The site on this VOC domain-containing protein posed a problem of mixed chemistry. Along a helix and the neighbouring strands, aliphatic and aromatic side chains lay among acidic, basic and neutral polar ones, so a binder had to cover greasy surface without stranding the polar groups beside it.

The target sequence was: MTQAYLEHVNVTVADANKTAALLVDLFDWHIRWSGPARDGGYTVHAGTTDHYLAVYQPSDGQSRNFPKGAPLNHVAIVVDDLDAVEAKVITRGLKPFNHGDYDPGRRFYFFDDNGIEFEIVSYR

The binder, a nanobody of 123 residues, started as: QVQLVESGGALVQPGGSLRLSCAASGFNILFAGMRWYRQAPGKEREWVAGIRSLGGRTSYEDSVKGRFTISRDDARNTVYLQMNSLKPEDTAVYYCAAFKFPGPRGGRPKLYWGQGTQVTVSS

Co-folded model of the target and the binder:
Amino acid sequence: MTQAYLEHVNVTVADANKTAALLVDLFDWHIRWSGPARDGGYTVHAGTTDHYLAVYQPSDGQSRNFPKGAPLNHVAIVVDDLDAVEAKVITRGLKPFNHGDYDPGRRFYFFDDNGIEFEIVSYR
Amino acid sequence: QVQLVESGGALVQPGGSLRLSCAASGFNILFAGMRWYRQAPGKEREWVAGIRSLGGRTSYEDSVKGRFTISRDDARNTVYLQMNSLKPEDTAVYYCAAFKFPGPRGGRPKLYWGQGTQVTVSS
Repeated sequence: MTQAYLEHVNVTVADANKTAALLVDLFDWHIRWSGPARDGGYTVHAGTTDHYLAVYQPSDGQSRNFPKGAPLNHVAIVVDDLDAVEAKVITRGLKPFNHGDYDPGRRFYFFDDNGIEFEIVSYR
Repeated sequence: QVQLVESGGALVQPGGSLRLSCAASGFNILFAGMRWYRQAPGKEREWVAGIRSLGGRTSYEDSVKGRFTISRDDARNTVYLQMNSLKPEDTAVYYCAAFKFPGPRGGRPKLYWGQGTQVTVSS
């Protein structure tokens, strides 16, 4: 065992396949696993070999909204080509905002359809 | 057990069309990256087309863009390659492949291969 690392974050969404499809499209991620969750819910793990988002769909089909500044503020993803990812975000009808170009790197943010805030950053 | 079975390969004339099928079992193709490869005689196996999991984007090797279309039928757990305007240089064994994790506890993702189907384009 070496350094502890962040393996996954669990997020609750209205439609797990729809959110996972967004993640695959934006980040070239893969589906690690999918299956039933407790109490009739459903989950999809989207990510890479070492890291992923566990995308959880409750049985009632409703996402849970978080106000801005709730305990979990946002999820940050490093990408190589920031502009390519931004173009995909726009094509899917989502709204990039709060663009930054300061040391280190460039970034922008967007909210997905569930209200999850993503930070997309490139250090290239 | 992961299995991929290709079918639909045939001898066709230049300018003709074929539709290849890849029937999958042992996993749900919806959650895998599905790909077609081909290997011409005396050449290395090369990627032809891919479709990402969850109905994601399709992609194509430059020489087949506009002529080949990858698609899938999730209800039948089957992937297709529609090949139009076929040329003699398209002659090859065509392989279906699945890019997926081997089990629920992760591990490294890997390619799982079918046995291939022969496509011959000749007058």

All structures and binding outcomes described here were predicted by computation, and none was measured. Numbering runs sequentially along each chain and follows no antibody scheme.

At the start, the binder's CDR2 faced the helical side of the site through R52, L54 and R57, while F31 in CDR1 spanned helix and strand. CDR3 met the strands and an adjacent loop through F99, F101, P104 and P109. Each design added one mutation to the parent, meaning the best design up to that point.

As a result of R52K in CDR2, predicted affinity rose. The arginine had rested against target V24 and D28 and formed a salt bridge with D28, but it also lay near the positive charge of target K88. Lysine kept the V24 contact and the salt bridge without that close approach, which may have eased repulsion. This design became the parent.

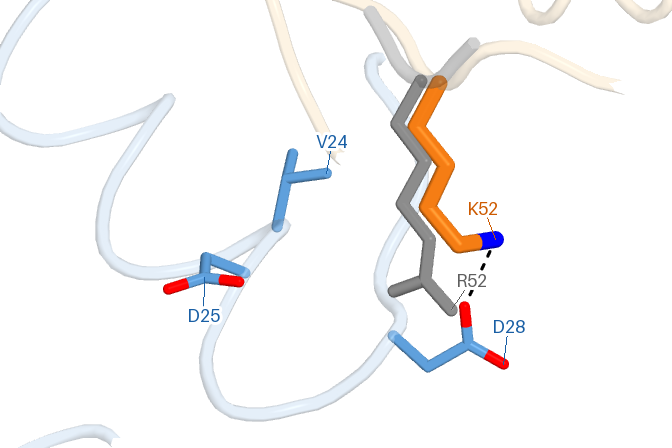
Binder mutation R52K beside target V24, D25 and D28, with the old side chain in gray, the new one in orange and target residues in blue. The close-ups each come from a single predicted structure, whose polar contacts are dashed; only those that persist from model to model count as bonds in the text.

When K52I was set against the parent, predicted binding favored the parent. Isoleucine touched target V24 and D25 but could not pair with the charge of D28. Binder R57 picked up a salt bridge to that aspartate, apparently without making up for the loss, and the lysine stayed.

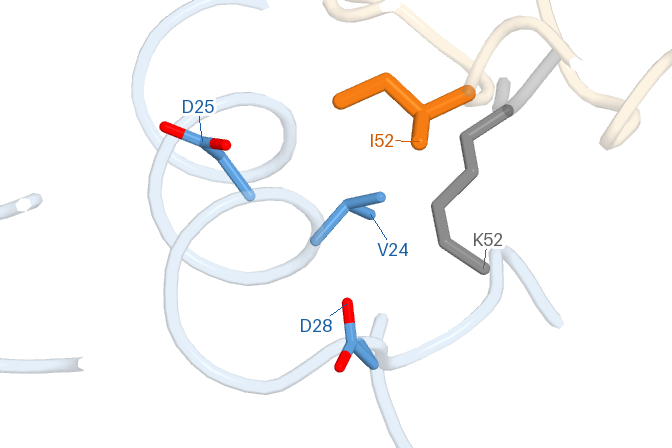
Binder mutation K52I with target V24, D25 and D28.

Next came F31H in CDR1, and predicted affinity worsened sharply. Phenylalanine had lain against target N17, I31 and S34. The histidine design could not be placed reliably, so there were no new contacts to compare. A smaller, more polar ring may have been a poor partner for the hydrocarbon of target I31.

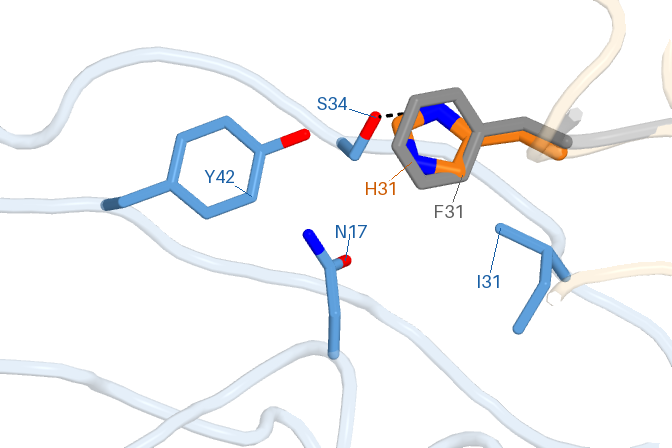
Binder mutation F31H with target N17, I31, S34 and Y42.

With R57K in CDR2, computed affinity fell. Arginine had formed a salt bridge with target D25 and leaned against target K88 despite their like charges. Lysine lost both interactions yet remained near the charge of K88. The longer reach and broad guanidinium group of arginine probably mattered here.

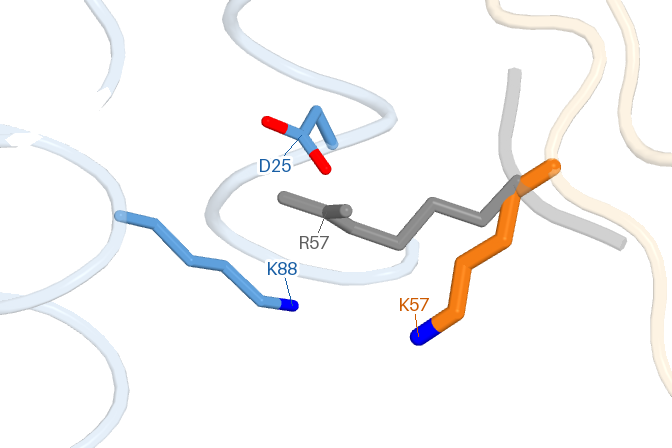
Binder mutation R57K with target D25 and K88.

Between F101L in CDR3 and the parent, the parent had a large advantage in predicted binding. Its phenylalanine sat against target H30, R32 and T49, whereas the leucine design gave no trustworthy arrangement of the complex. A flat aromatic face can lie along histidine and arginine side chains, and losing it was a plausible cause.

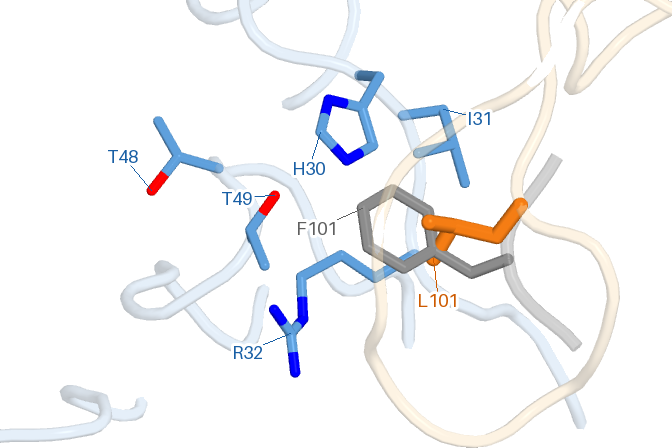
Binder mutation F101L with target H30, I31, R32, T48 and T49.

The next design carried G33D in CDR1, and predicted affinity improved greatly. Glycine had made no consistent contact, while aspartate formed a hydrogen bond to target H30. Binder K52 also gained hydrogen bonds, to target H30 and the backbone of target W29. The carboxylate may therefore have organized a small polar network, helping to position the lysine as well as engaging the histidine. D33 joined K52 in the parent.

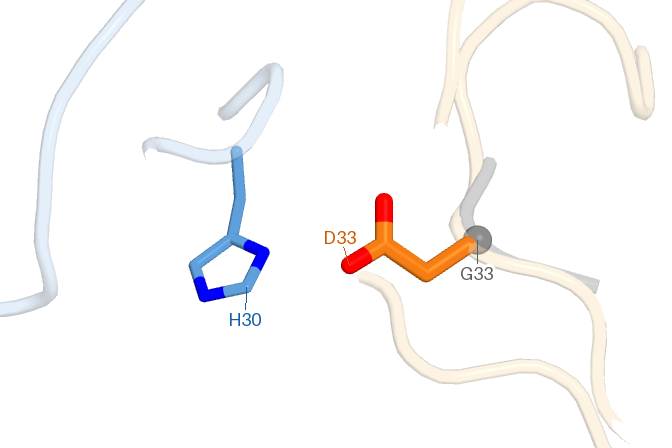
Binder mutation G33D with target H30.

As a result of D33S, much predicted affinity was lost. Serine made no stable contact with the target, and the hydrogen bonds from binder K52 to target W29 and H30 disappeared too. A short, neutral hydroxyl side chain seemed unable to stand in for the carboxylate.

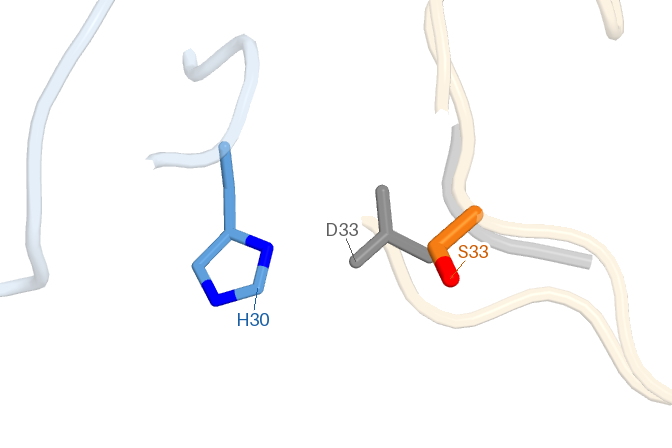
Binder mutation D33S with target H30.

Comparing F31W with the parent gave the advantage in modelled binding to the parent. Tryptophan preserved the contacts with target N17, I31 and S34 and reached Y42 as well, so the contacts alone did not explain the decline. Taken with the histidine result, it suggested a space suited to a nonpolar ring of phenylalanine's size.

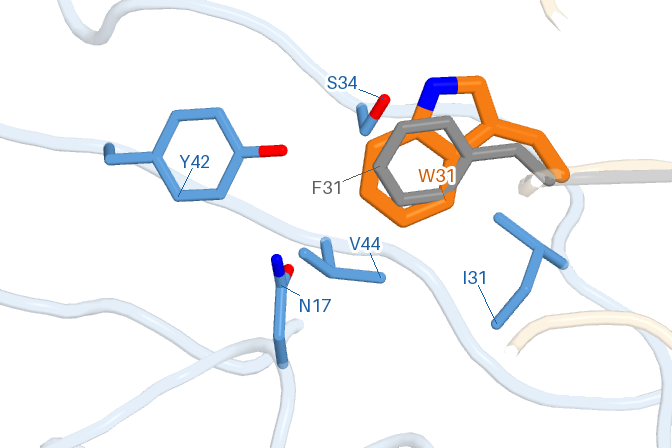
Binder mutation F31W with target N17, I31, S34, Y42 and V44.

L54V in CDR2 followed, and predicted affinity was far worse. Leucine had nestled among target N17, A20, A21 and I31. Valine exchanged N17 for V24, and binder K52 lost its hydrogen bonds to target W29 and H30. The shorter, beta-branched side chain may have reseated the loop enough to disturb the neighbouring polar network.

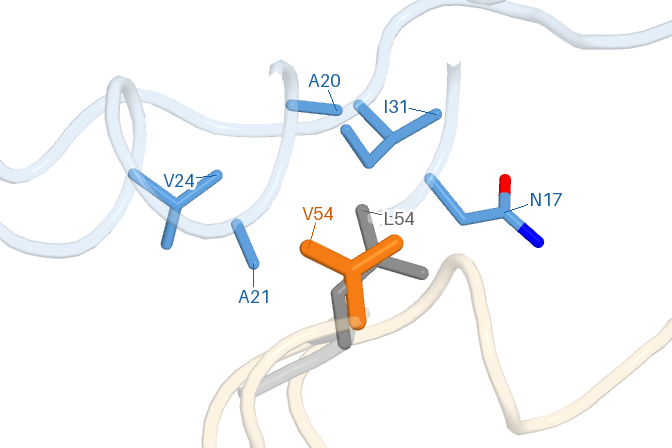
Binder mutation L54V with target N17, A20, A21, V24 and I31.

With P104F in CDR3, predicted affinity showed no clear gain or loss. The parent's proline only grazed target W33, while phenylalanine lay against both W33 and H45. The added surface may have been offset by giving up proline's restraint on the loop. The parent kept its proline.

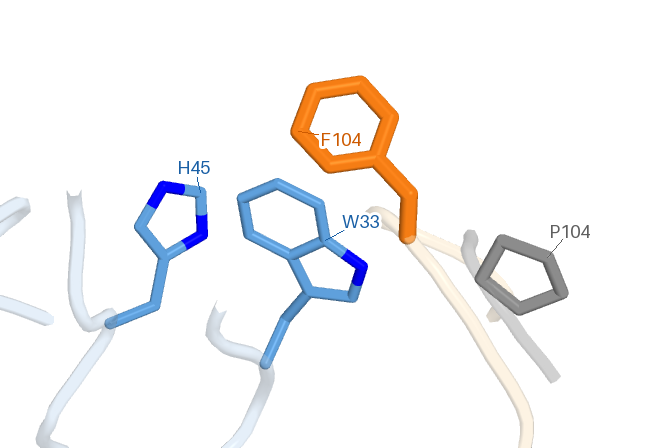
Binder mutation P104F with target W33 and H45.

Against L54Y, the parent held a wide lead in predicted binding. Tyrosine retained leucine's contacts with target N17, A20, A21 and I31 and added a hydrogen bond to N17, but binder F31 lost its own contact with that asparagine. The larger ring may have crowded this shared patch. Since valine also fared badly, leucine's particular length and shape appeared to matter.

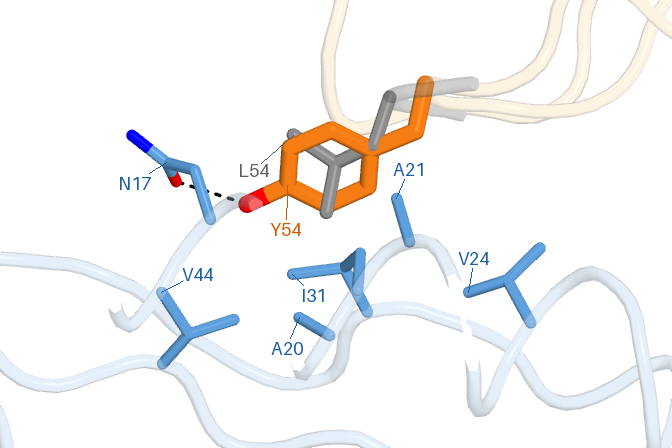
Binder mutation L54Y with target N17, A20, A21, V24, I31 and V44.

Then came F99H in CDR3, and computed affinity worsened. Phenylalanine had rested on target H30, whereas histidine only brushed it. The larger, less polar ring probably gave better cover to a target residue that was also hydrogen-bonded to binder D33 and K52.

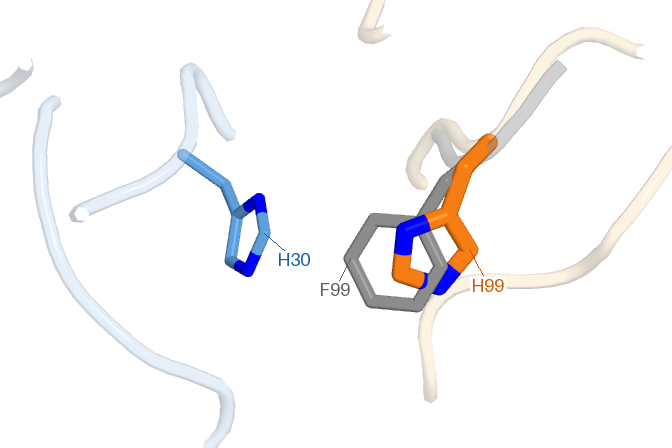
Binder mutation F99H with target H30.

F101Y left predicted affinity about where it was. In this parent, phenylalanine contacted target I31, R32 and T49. Tyrosine gave up I31 but hydrogen-bonded to both the side chain and backbone of T49, and binder R57 settled against target K88. A hydroxyl must shed water to make such bonds, which may explain the even trade. The mutation was not carried forward.

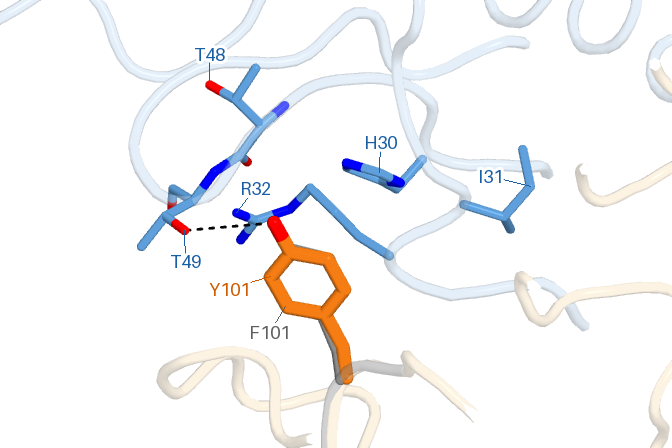
Binder mutation F101Y with target H30, I31, R32, T48 and T49.

For G55R in CDR2 versus the parent, predicted binding was better in the parent. Glycine had made glancing contact with target A21, and arginine found no lasting partner. So small a change in contacts explained little, though the loop may have relied on backbone angles that glycine adopts most easily.

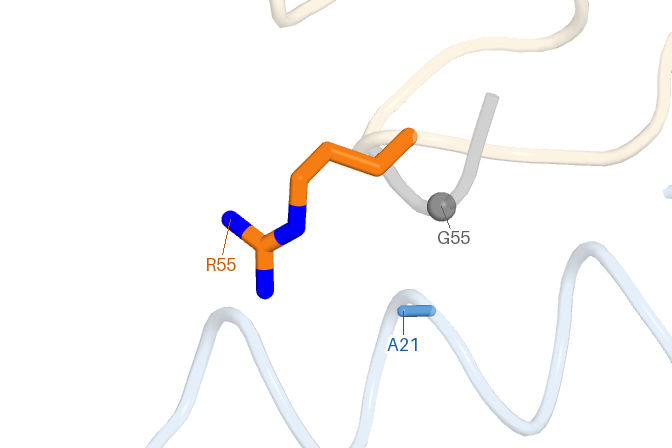
Binder mutation G55R with target A21.

The next mutation was F101W, and predicted affinity improved. The indole kept target I31, R32 and T49 and extended to H30 and T48. Elsewhere, binder K52 gained a hydrogen bond to the backbone of target D28, and binder R57 came to rest against target K88. Alongside the leucine and tyrosine results, this suggested that the position needed an aromatic face and benefited from a broader one. W101 was carried into the parent.

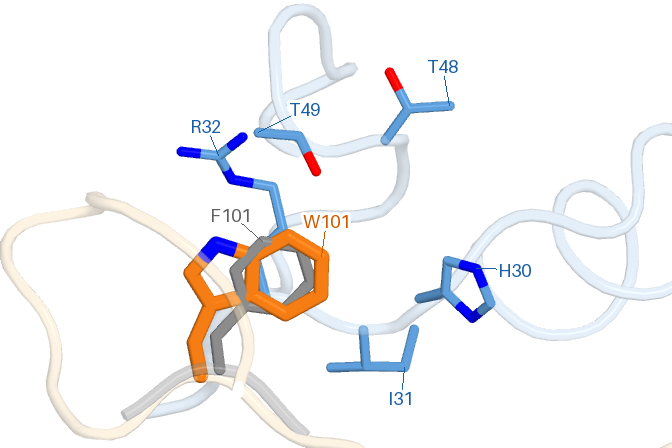
Binder mutation F101W with target H30, I31, R32, T48 and T49.

As a result of D33N, predicted affinity dropped steeply. Asparagine still hydrogen-bonded to target H30, but binder K52 lost its bond to the backbone of target D28, and binder P109 came away from target T49. Because the amide is nearly the same size as the carboxylate, the result pointed to the negative charge as important, in keeping with the poor showing of glycine and serine. Aspartate was retained.

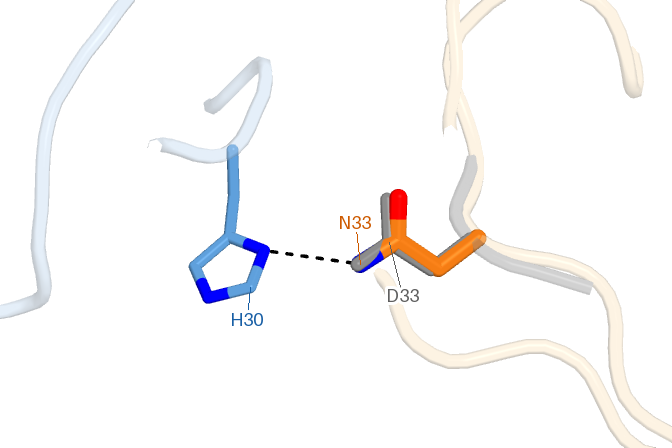
Binder mutation D33N with target H30.

The best design overall combined R52K, G33D and F101W. It was predicted to bind far better than the starting nanobody, and its interface was modelled with confidence.

Its sequence was: QVQLVESGGALVQPGGSLRLSCAASGFNILFADMRWYRQAPGKEREWVAGIKSLGGRTSYEDSVKGRFTISRDDARNTVYLQMNSLKPEDTAVYYCAAFKWPGPRGGRPKLYWGQGTQVTVSS

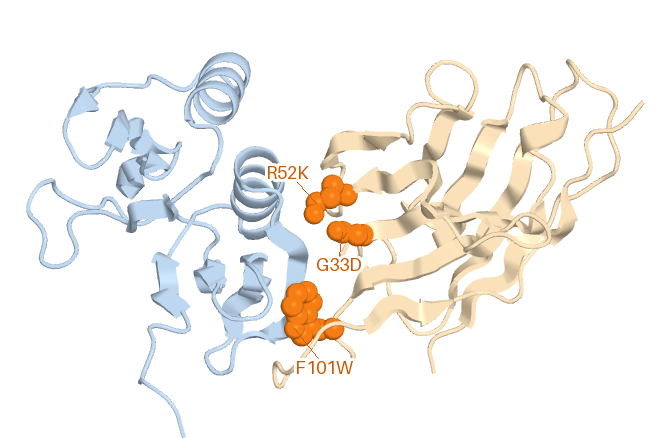
The whole final complex, with the target in pale blue, the binder in pale orange and the side chains that differ from the start as orange spheres.

For this target, the predictions favored a charged network surrounded by well-fitted hydrophobic side chains. At its centre, binder position 33 called for aspartate facing target H30, and position 52 for lysine linking target D28, W29 and H30. Binder position 57 did better with arginine, paired with target D25, so the choice between the basic residues depended on location. Around them, the preferred binder residues were phenylalanine at 31 and leucine at 54, sharing target N17 and I31, phenylalanine at 99 over target H30, and a broad aromatic at 101, best of all tryptophan, spanning the target's strand and its T48–T49 loop.

The predictions argued against neutral residues at binder positions 33 and 52, histidine in place of the phenylalanines at 31 and 99, leucine at 101, and arginine in place of the glycine at 55. They also disfavored a bulkier ring at 31 and either a shorter or a larger side chain at 54, while position 104 tolerated phenylalanine without benefit. An extra contact or hydrogen bond did not by itself mean better predicted binding, and the favored mutations were those that also preserved or strengthened the interactions of neighbouring binder residues.